Researcher: A tryptophan sits on a helix of our target, a DUF2949 domain-containing protein from Cyanobacteriota, with a methionine, leucines and acidic residues in the same site. The binder is an 89-residue minibinder.

Target: MSTRTKESKFINFLHTEIELTNADIAVALRHKKFDDAPLPMLLWQYGLVNLQQLEQILDWLDEQP

Starting binder: SEKRRAQLYELLEGLIVFLARLKKAFDEDPEVNLKALIAALESVIARAEELMELVKRNGVKDPILEASIKTFKKAAEKVYEEVVKRYGA

A model of the two together, with the target as the first chain:
């Protein structure tokens, strides 16, 4: 799975399962431009997801090849 | 699991890098927004507490990881106190 396809799939998961808004995701993506951390890390680090949502994200990542 | 343990170490490493960036801004940028820095440090400390909770909830038995999180939280709290002192004096 290409890096672009994997990130698109993750963003779709964030919208559908975690129910983040476009604005929430945009905040995290803006930080990613100057912080070389994975997107799930940035979401948690900046408080855009709570602990339960973070666990859902970690579970989703475990299911990916 | 080993995969979850690695994820928890990655989260800690991210917090360490983030704290280092906040400390650098505090030390080196005379125009840094201290109010924003305080909020970011409060968030980092809360994330460290959540990370310890994740270690426990996932049954990860790693004394080095636990000690590292505790040490990190103390370091973050020290930076927080320094910033608050400058801001509110």
């Amino acid at each position: 799975m290409s890096t672009r396809t994997k990130e698109s799939k993750f963003i779709n998961f964030l919208h559908t399962e975690i129910e983040l808004t476009n604005a929430d995701i945009a905040v995290a993506l803006r930080h990613k431009k100057f912080d070389d951390a994975p997107l799930p890390m940035l979401l948690w680090q900046y408080g855009l997801v709570n602990l339960q949502q973070l666990e859902q994200i970690l579970d989703w990542l475990d299911e990916q090849p | 699991s080993e995969k979850r343990r690695a994820q928890l170490y990655e989260l800690l490493e991210g917090l360490i890098v983030f704290l280092a960036r906040l400390k650098k801004a505090f030390d080196e940028d005379p125009e840094v927004n201290l109010k924003a820095l305080i909020a970011a440090l409060e968030s980092v400390i809360a994330r460290a507490e959540e990370l310890m909770e994740l270690v426990k909830r996932n049954g990860v038995k790693d004394p080095i990881l636990e000690a590292s999180i505790k040490t990190f939280k103390k370091a973050a709290e020290k930076v927080y106190e320094e910033v608050v002192k400058r801001y509110g004096a």

Modeller: All structures and binding effects here are computed, not measured. The binder's first two helices face the target, around its Trp44 and along its stretch from Leu51 to Asp62. Each step is compared with the incumbent, the best design so far.

Researcher: What does Lys3→Met do in the binder's first helix?

Modeller: It leaves predicted binding about unchanged. Methionine still rests against the target's Asp62 but loses lysine's hydrogen bond to that backbone, which seems dispensable. Lys3 stays.

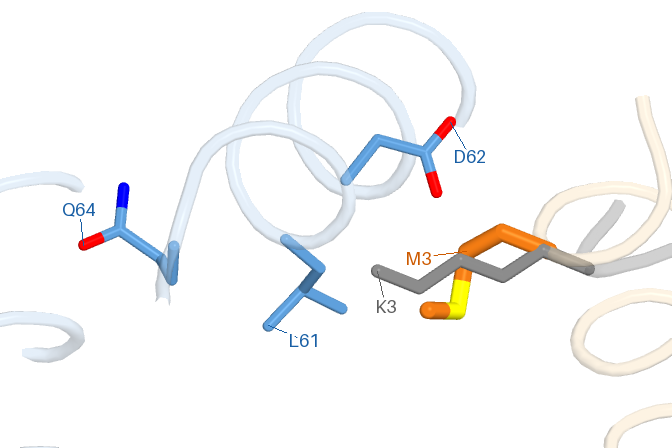
Lys3→Met near the target's Leu61, Asp62 and Gln64, with the old side chain gray, the new orange and target residues blue. Each close-up shows one of several predicted models, with close polar atoms joined by dashes; only those that persist from model to model count as bonds in the text.

Researcher: And Glu50→Lys, in the second helix?

Modeller: That is expected to hurt badly. Glu50 hydrogen-bonds to the target's Trp44, and with lysine no reliable pose emerges. A carboxylate can accept a bond from the indole NH, whereas lysine cannot, which may explain it.

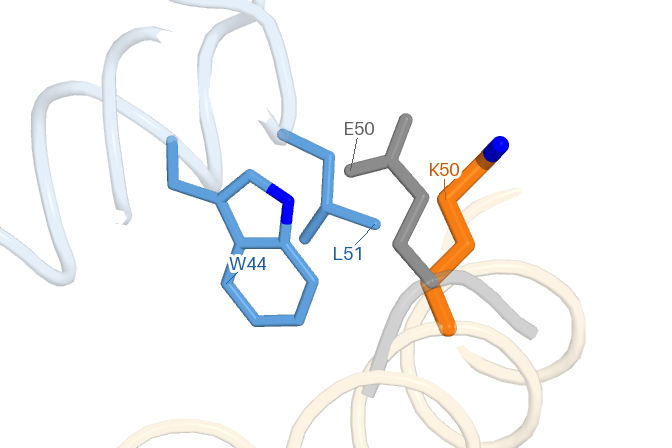
Glu50→Lys beside the target's Trp44 and Leu51.

Researcher: What about Arg21→Phe?

Modeller: It is inferior by the score. Arg21, in the first helix, hydrogen-bonds to the backbone of the target's Phe34. Phenylalanine has no side-chain donor and finds no lasting contact.

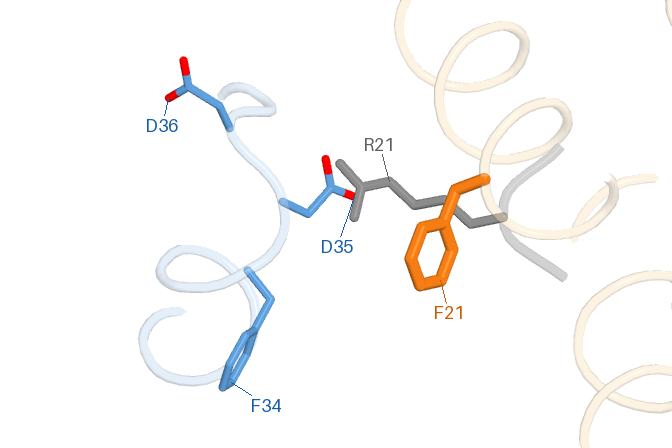
Arg21→Phe with the target's Phe34, Asp35 and Asp36.

Researcher: How does Glu10→Ala + Phe18→Leu fare in that helix?

Modeller: The pair makes no real predicted difference and is not kept. Neither residue at 10 holds a steady contact. Leu18 keeps the target's Gln45 and gives up Tyr46, so that ring contact appears to add little.

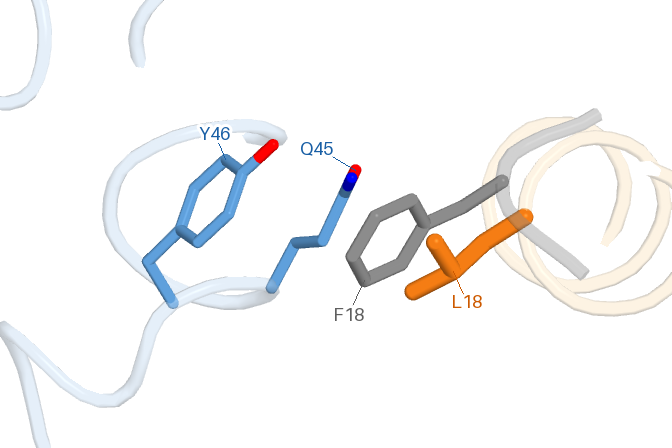
Phe18→Leu beside the target's Gln45 and Tyr46.

Researcher: And Arg57→Gln, in the second helix?

Modeller: It is predicted to impair binding. Arginine forms a salt bridge with the target's Glu55, while the shorter, neutral glutamine only grazes Glu55 and Leu51. The charge pair probably matters.

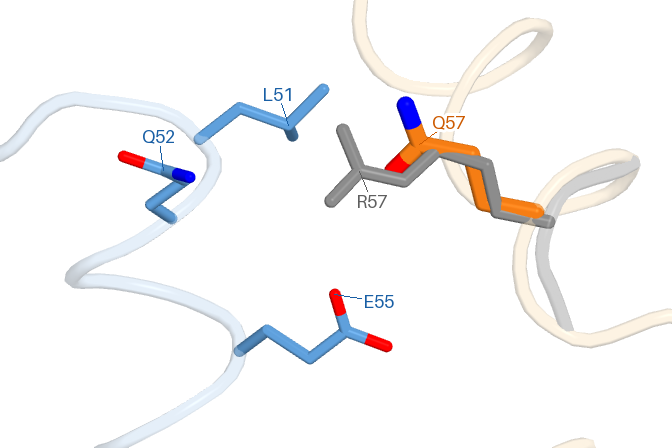
Arg57→Gln with the target's Leu51, Gln52 and Glu55.

Researcher: What happens with Gln7→Val + Arg47→Ile, one in each helix?

Modeller: The variant is far inferior by the score, with no trustworthy pose. Gln7 lies against the target's Leu58 and hydrogen-bonds to Asp62, while Arg47 lies over Trp44 and Gln45. Both replacements are shorter, nonpolar and branched near the backbone, and either could be responsible.

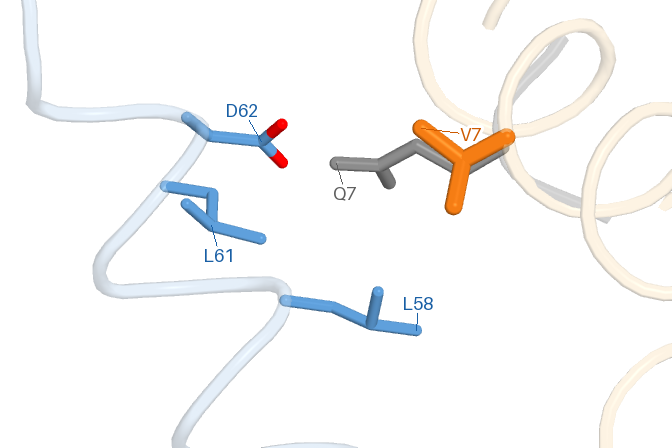
Gln7→Val, laid onto the earlier pose, near the target's Leu58, Leu61 and Asp62.

Researcher: Then Glu50→Val + Glu53→Lys?

Modeller: A large loss of binding is predicted, and the binder cannot be placed confidently. Valine cannot supply Glu50's hydrogen bond to the target's Trp44, as with lysine earlier. But Glu53, which rests on the target's Leu51, also reverses charge and may share the blame.

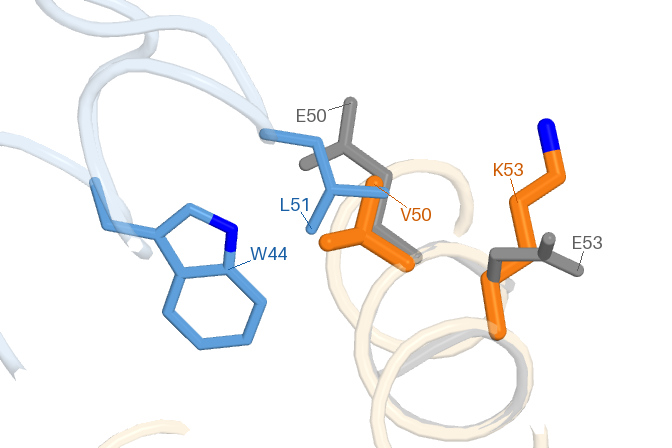
Glu50→Val + Glu53→Lys, laid onto the earlier pose, by the target's Trp44 and Leu51.

Researcher: What of Glu10→Asp + Arg47→Phe?

Modeller: Together they are expected to hurt severely, again leaving the pose uncertain. Glu10 has no steady contact to lose, so I suspect a rigid ring fits poorly where arginine lies over the target's Trp44 and Gln45, though the mutations are not separated.

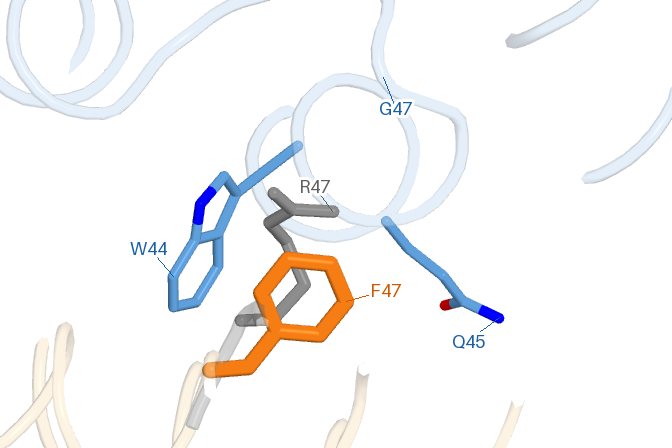
Arg47→Phe beside the target's Trp44, Gln45 and Gly47.

Researcher: And Arg47→Met + Ala89→Gln?

Modeller: This is predicted to improve binding and becomes the incumbent. Met47 still covers the target's Trp44 and Gln45, and residue 89, at the binder's tail, has no steady contact either way. Binder Glu50 gains the target's Leu51, while binder Phe18 loses Tyr46 and binder Leu51 loosens on Trp44. A flexible, uncharged chain plausibly suits the indole, but the credit belongs to the pair.

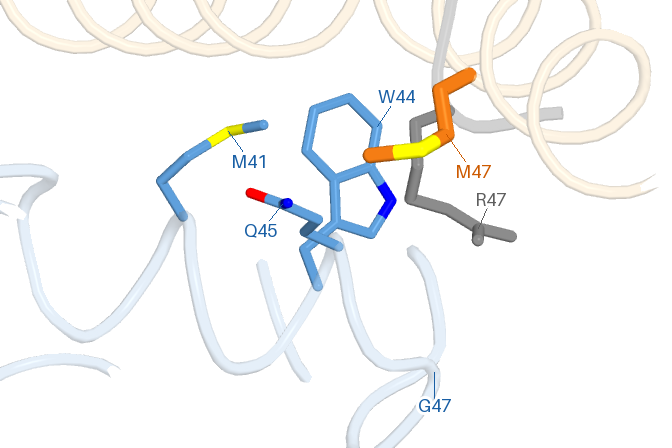
Arg47→Met with the target's Met41, Trp44, Gln45 and Gly47.

Researcher: What does Leu15→Trp do in the first helix?

Modeller: It is predicted to impair binding greatly, and no dependable pose remains. Leucine nestles against the target's Met41 and Trp44, where tryptophan is probably too bulky.

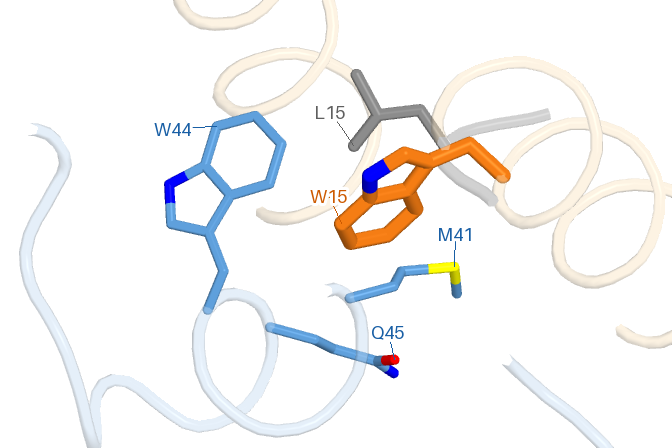
Leu15→Trp facing the target's Met41, Trp44 and Gln45.

Researcher: How about Phe18→Tyr + Asn58→Ser?

Modeller: The pair is superior by the score, so both mutations carry forward. Tyr18 rests on the target's Gln45 as phenylalanine does, and Ser58, in the second helix, drops asparagine's hydrogen bond to the target's Glu55. These contacts do not explain the gain.

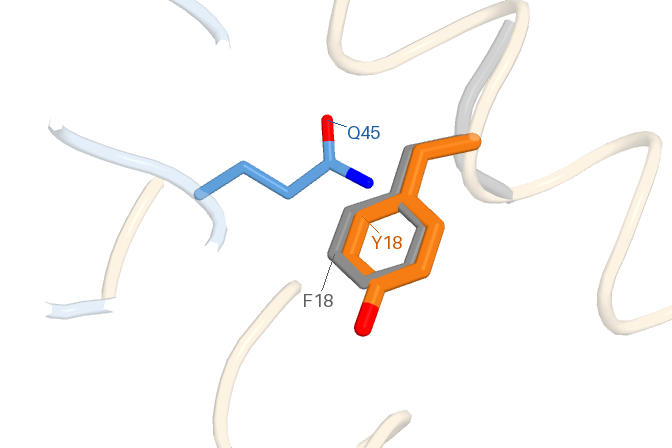
Phe18→Tyr beside the target's Gln45.

Researcher: And Gly14→Ile, in the first helix?

Modeller: Expect it to hurt a great deal. Glycine just brushes the target's Met41, and isoleucine yields no convincing pose. The helix may sit too close there to admit a large side chain.

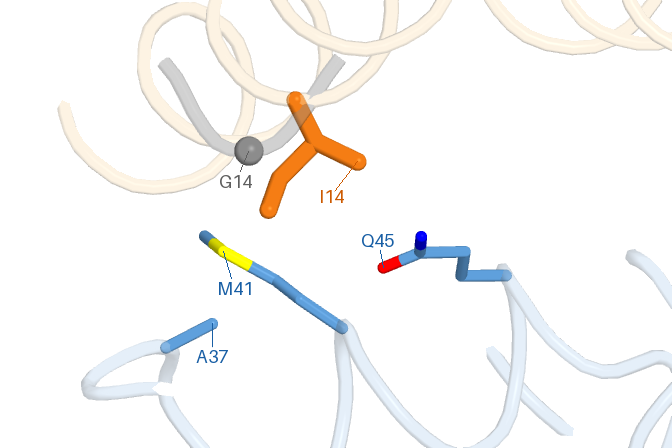
Gly14→Ile near the target's Ala37, Met41 and Gln45.

Researcher: What about Leu15→Ile + Leu51→Ala on the binder?

Modeller: By the score, that is much inferior. Ile15 keeps the target's Met41 but loses Trp44, which binder residue 51 only skims before and after. Binder Met47 picks up Met41, and Gln7 loses its hydrogen bond to Asp62. Leucine's shape at 15 may matter, though alanine could also weaken the binder's own packing.

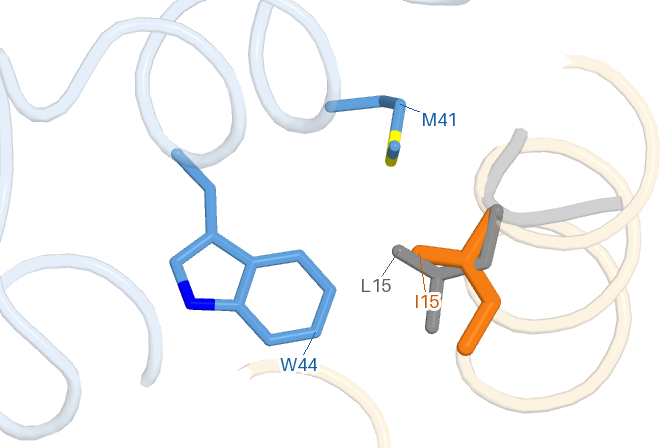
Leu15→Ile against the target's Met41 and Trp44.

Researcher: And Glu10→Gln + Gly14→Leu?

Modeller: They are predicted to impair binding sharply, with no credible pose. In the incumbent, Glu10 rests on the target's Pro38 and Gly14 skims Met41. Crowding at 14 would match the isoleucine result, although Gln10 may contribute.

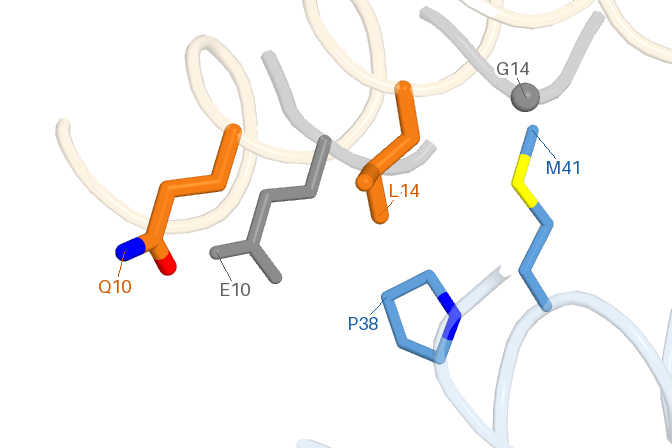
Glu10→Gln + Gly14→Leu by the target's Pro38 and Met41.

Researcher: How does Tyr18→Leu + Met47→Arg compare?

Modeller: It is far inferior by the score. Leu18 still touches the target's Gln45, but Arg47 now contacts only Trp44. Binder Leu51 regains Trp44, and Glu10 loses Pro38. Leu18 looked harmless earlier, which casts suspicion on arginine, but losing tyrosine could also count.

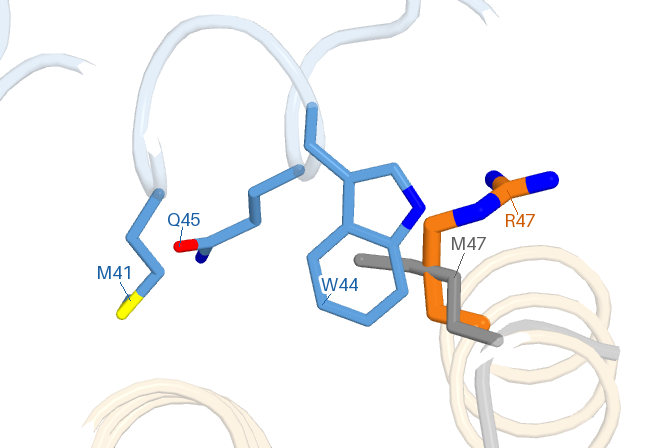
Met47→Arg with the target's Met41, Trp44 and Gln45.

Researcher: What does Gln7→Lys do?

Modeller: It is expected to help, and joins the incumbent. Lysine keeps the target's Leu58, reaches Leu61 and replaces the hydrogen bond to Asp62 with a salt bridge. Binder Arg4 also settles against Asp62. Lysine seems to fit twice over, with carbons on the leucines and charge at the aspartate.

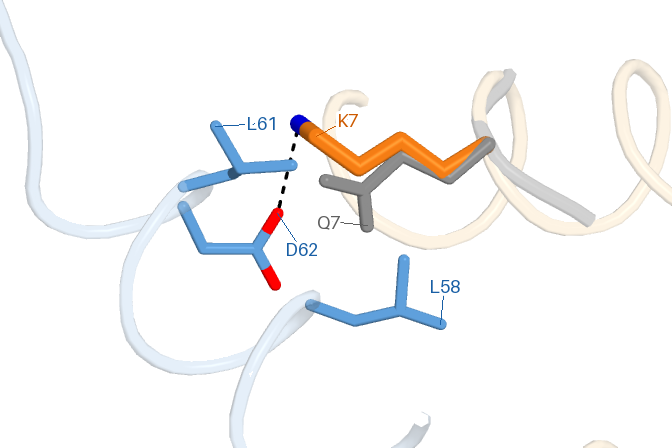
Gln7→Lys with the target's Leu58, Leu61 and Asp62.

Researcher: And Lys7→Ile?

Modeller: That is predicted to impair binding heavily. Isoleucine keeps the target's Leu58 and Leu61 but loses the salt bridge to Asp62. Binder Lys3 shifts a backbone hydrogen bond from Asp62 to Leu61, and Arg4 loses its bond to Leu58's backbone. New contacts from binder Ser1 to Asp62 and Leu11 to Leu58 apparently cannot compensate.

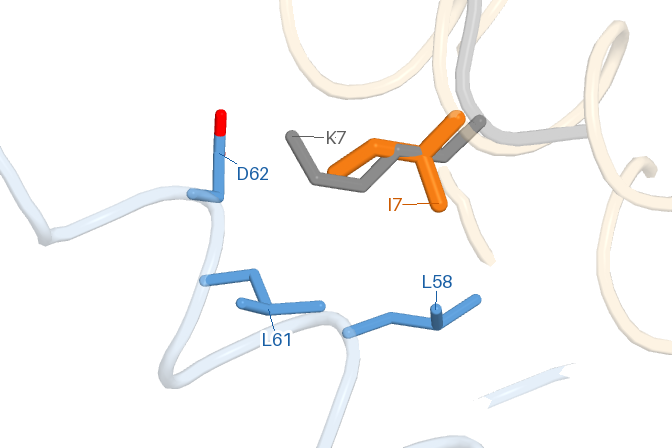
Lys7→Ile beside the target's Leu58, Leu61 and Asp62.

Researcher: What about Arg4→Leu + Leu15→Arg?

Modeller: The swap is expected to hurt greatly, and the binder adopts a different pose. Arg4's salt bridges to the target's Asp59 and Asp62 vanish, as does Leu15's packing on Met41 and Trp44, and neither replacement holds a steady contact. Each presumably brings unsuitable chemistry to its patch.

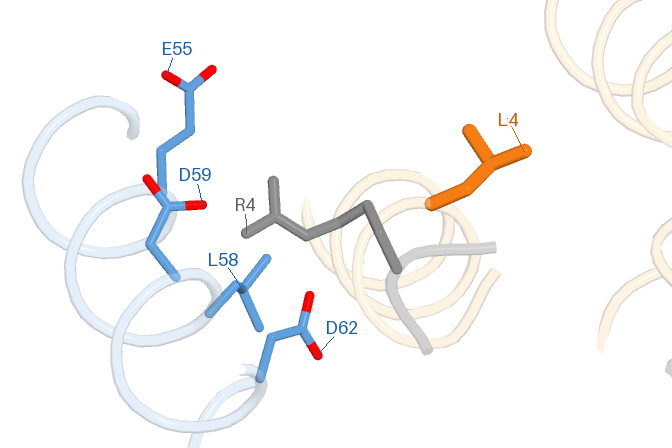
Arg4→Leu with the target's Glu55, Leu58, Asp59 and Asp62.

Researcher: Which design is best overall?

Modeller: The one carrying Gln7→Lys + Phe18→Tyr + Arg47→Met + Asn58→Ser + Ala89→Gln. It is far superior to the start by the score, and its predicted interface is confident.

Final binder: SEKRRAKLYELLEGLIVYLARLKKAFDEDPEVNLKALIAALESVIAMAEELMELVKRSGVKDPILEASIKTFKKAAEKVYEEVVKRYGQ

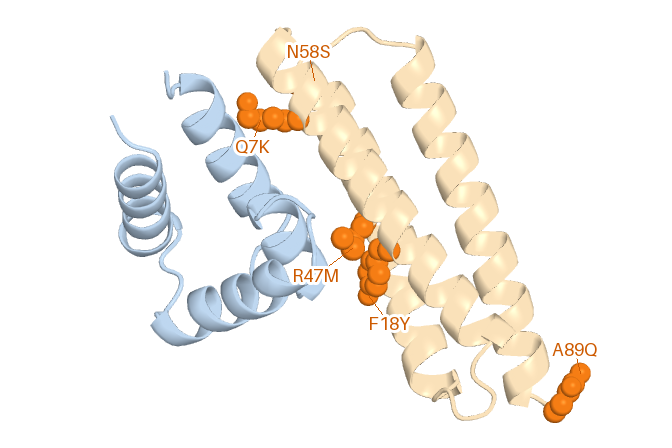
The final complex, with the target pale blue, the binder pale orange and side chains that differ from the start as orange spheres.

Researcher: So what does this target want from a binder?

Modeller: The predictions favor a snug nonpolar centre. Binder Leu11 and Leu15 cover the target's Met41 and Trp44, with Gly14 leaving room alongside. Flexible Met47 lies over Trp44 and Gln45, and Tyr18 on Gln45, though both arrived with other mutations. Glu50 offers Trp44 a hydrogen-bond acceptor, while binder Glu53 and Leu54 rest on the target's Leu51.

Around that centre, they favor long, positive side chains facing the target's acids: Arg4 to Asp59 and Asp62, Lys7 to Asp62, Arg21 to Asp35 in the final model, and Arg57 to Glu55. They argue against bulk at 14 or 15, lysine at 50, and removing the charge at 7, 21 or 57. On evidence from paired mutations only, they also disfavor branched or aromatic residues at 47.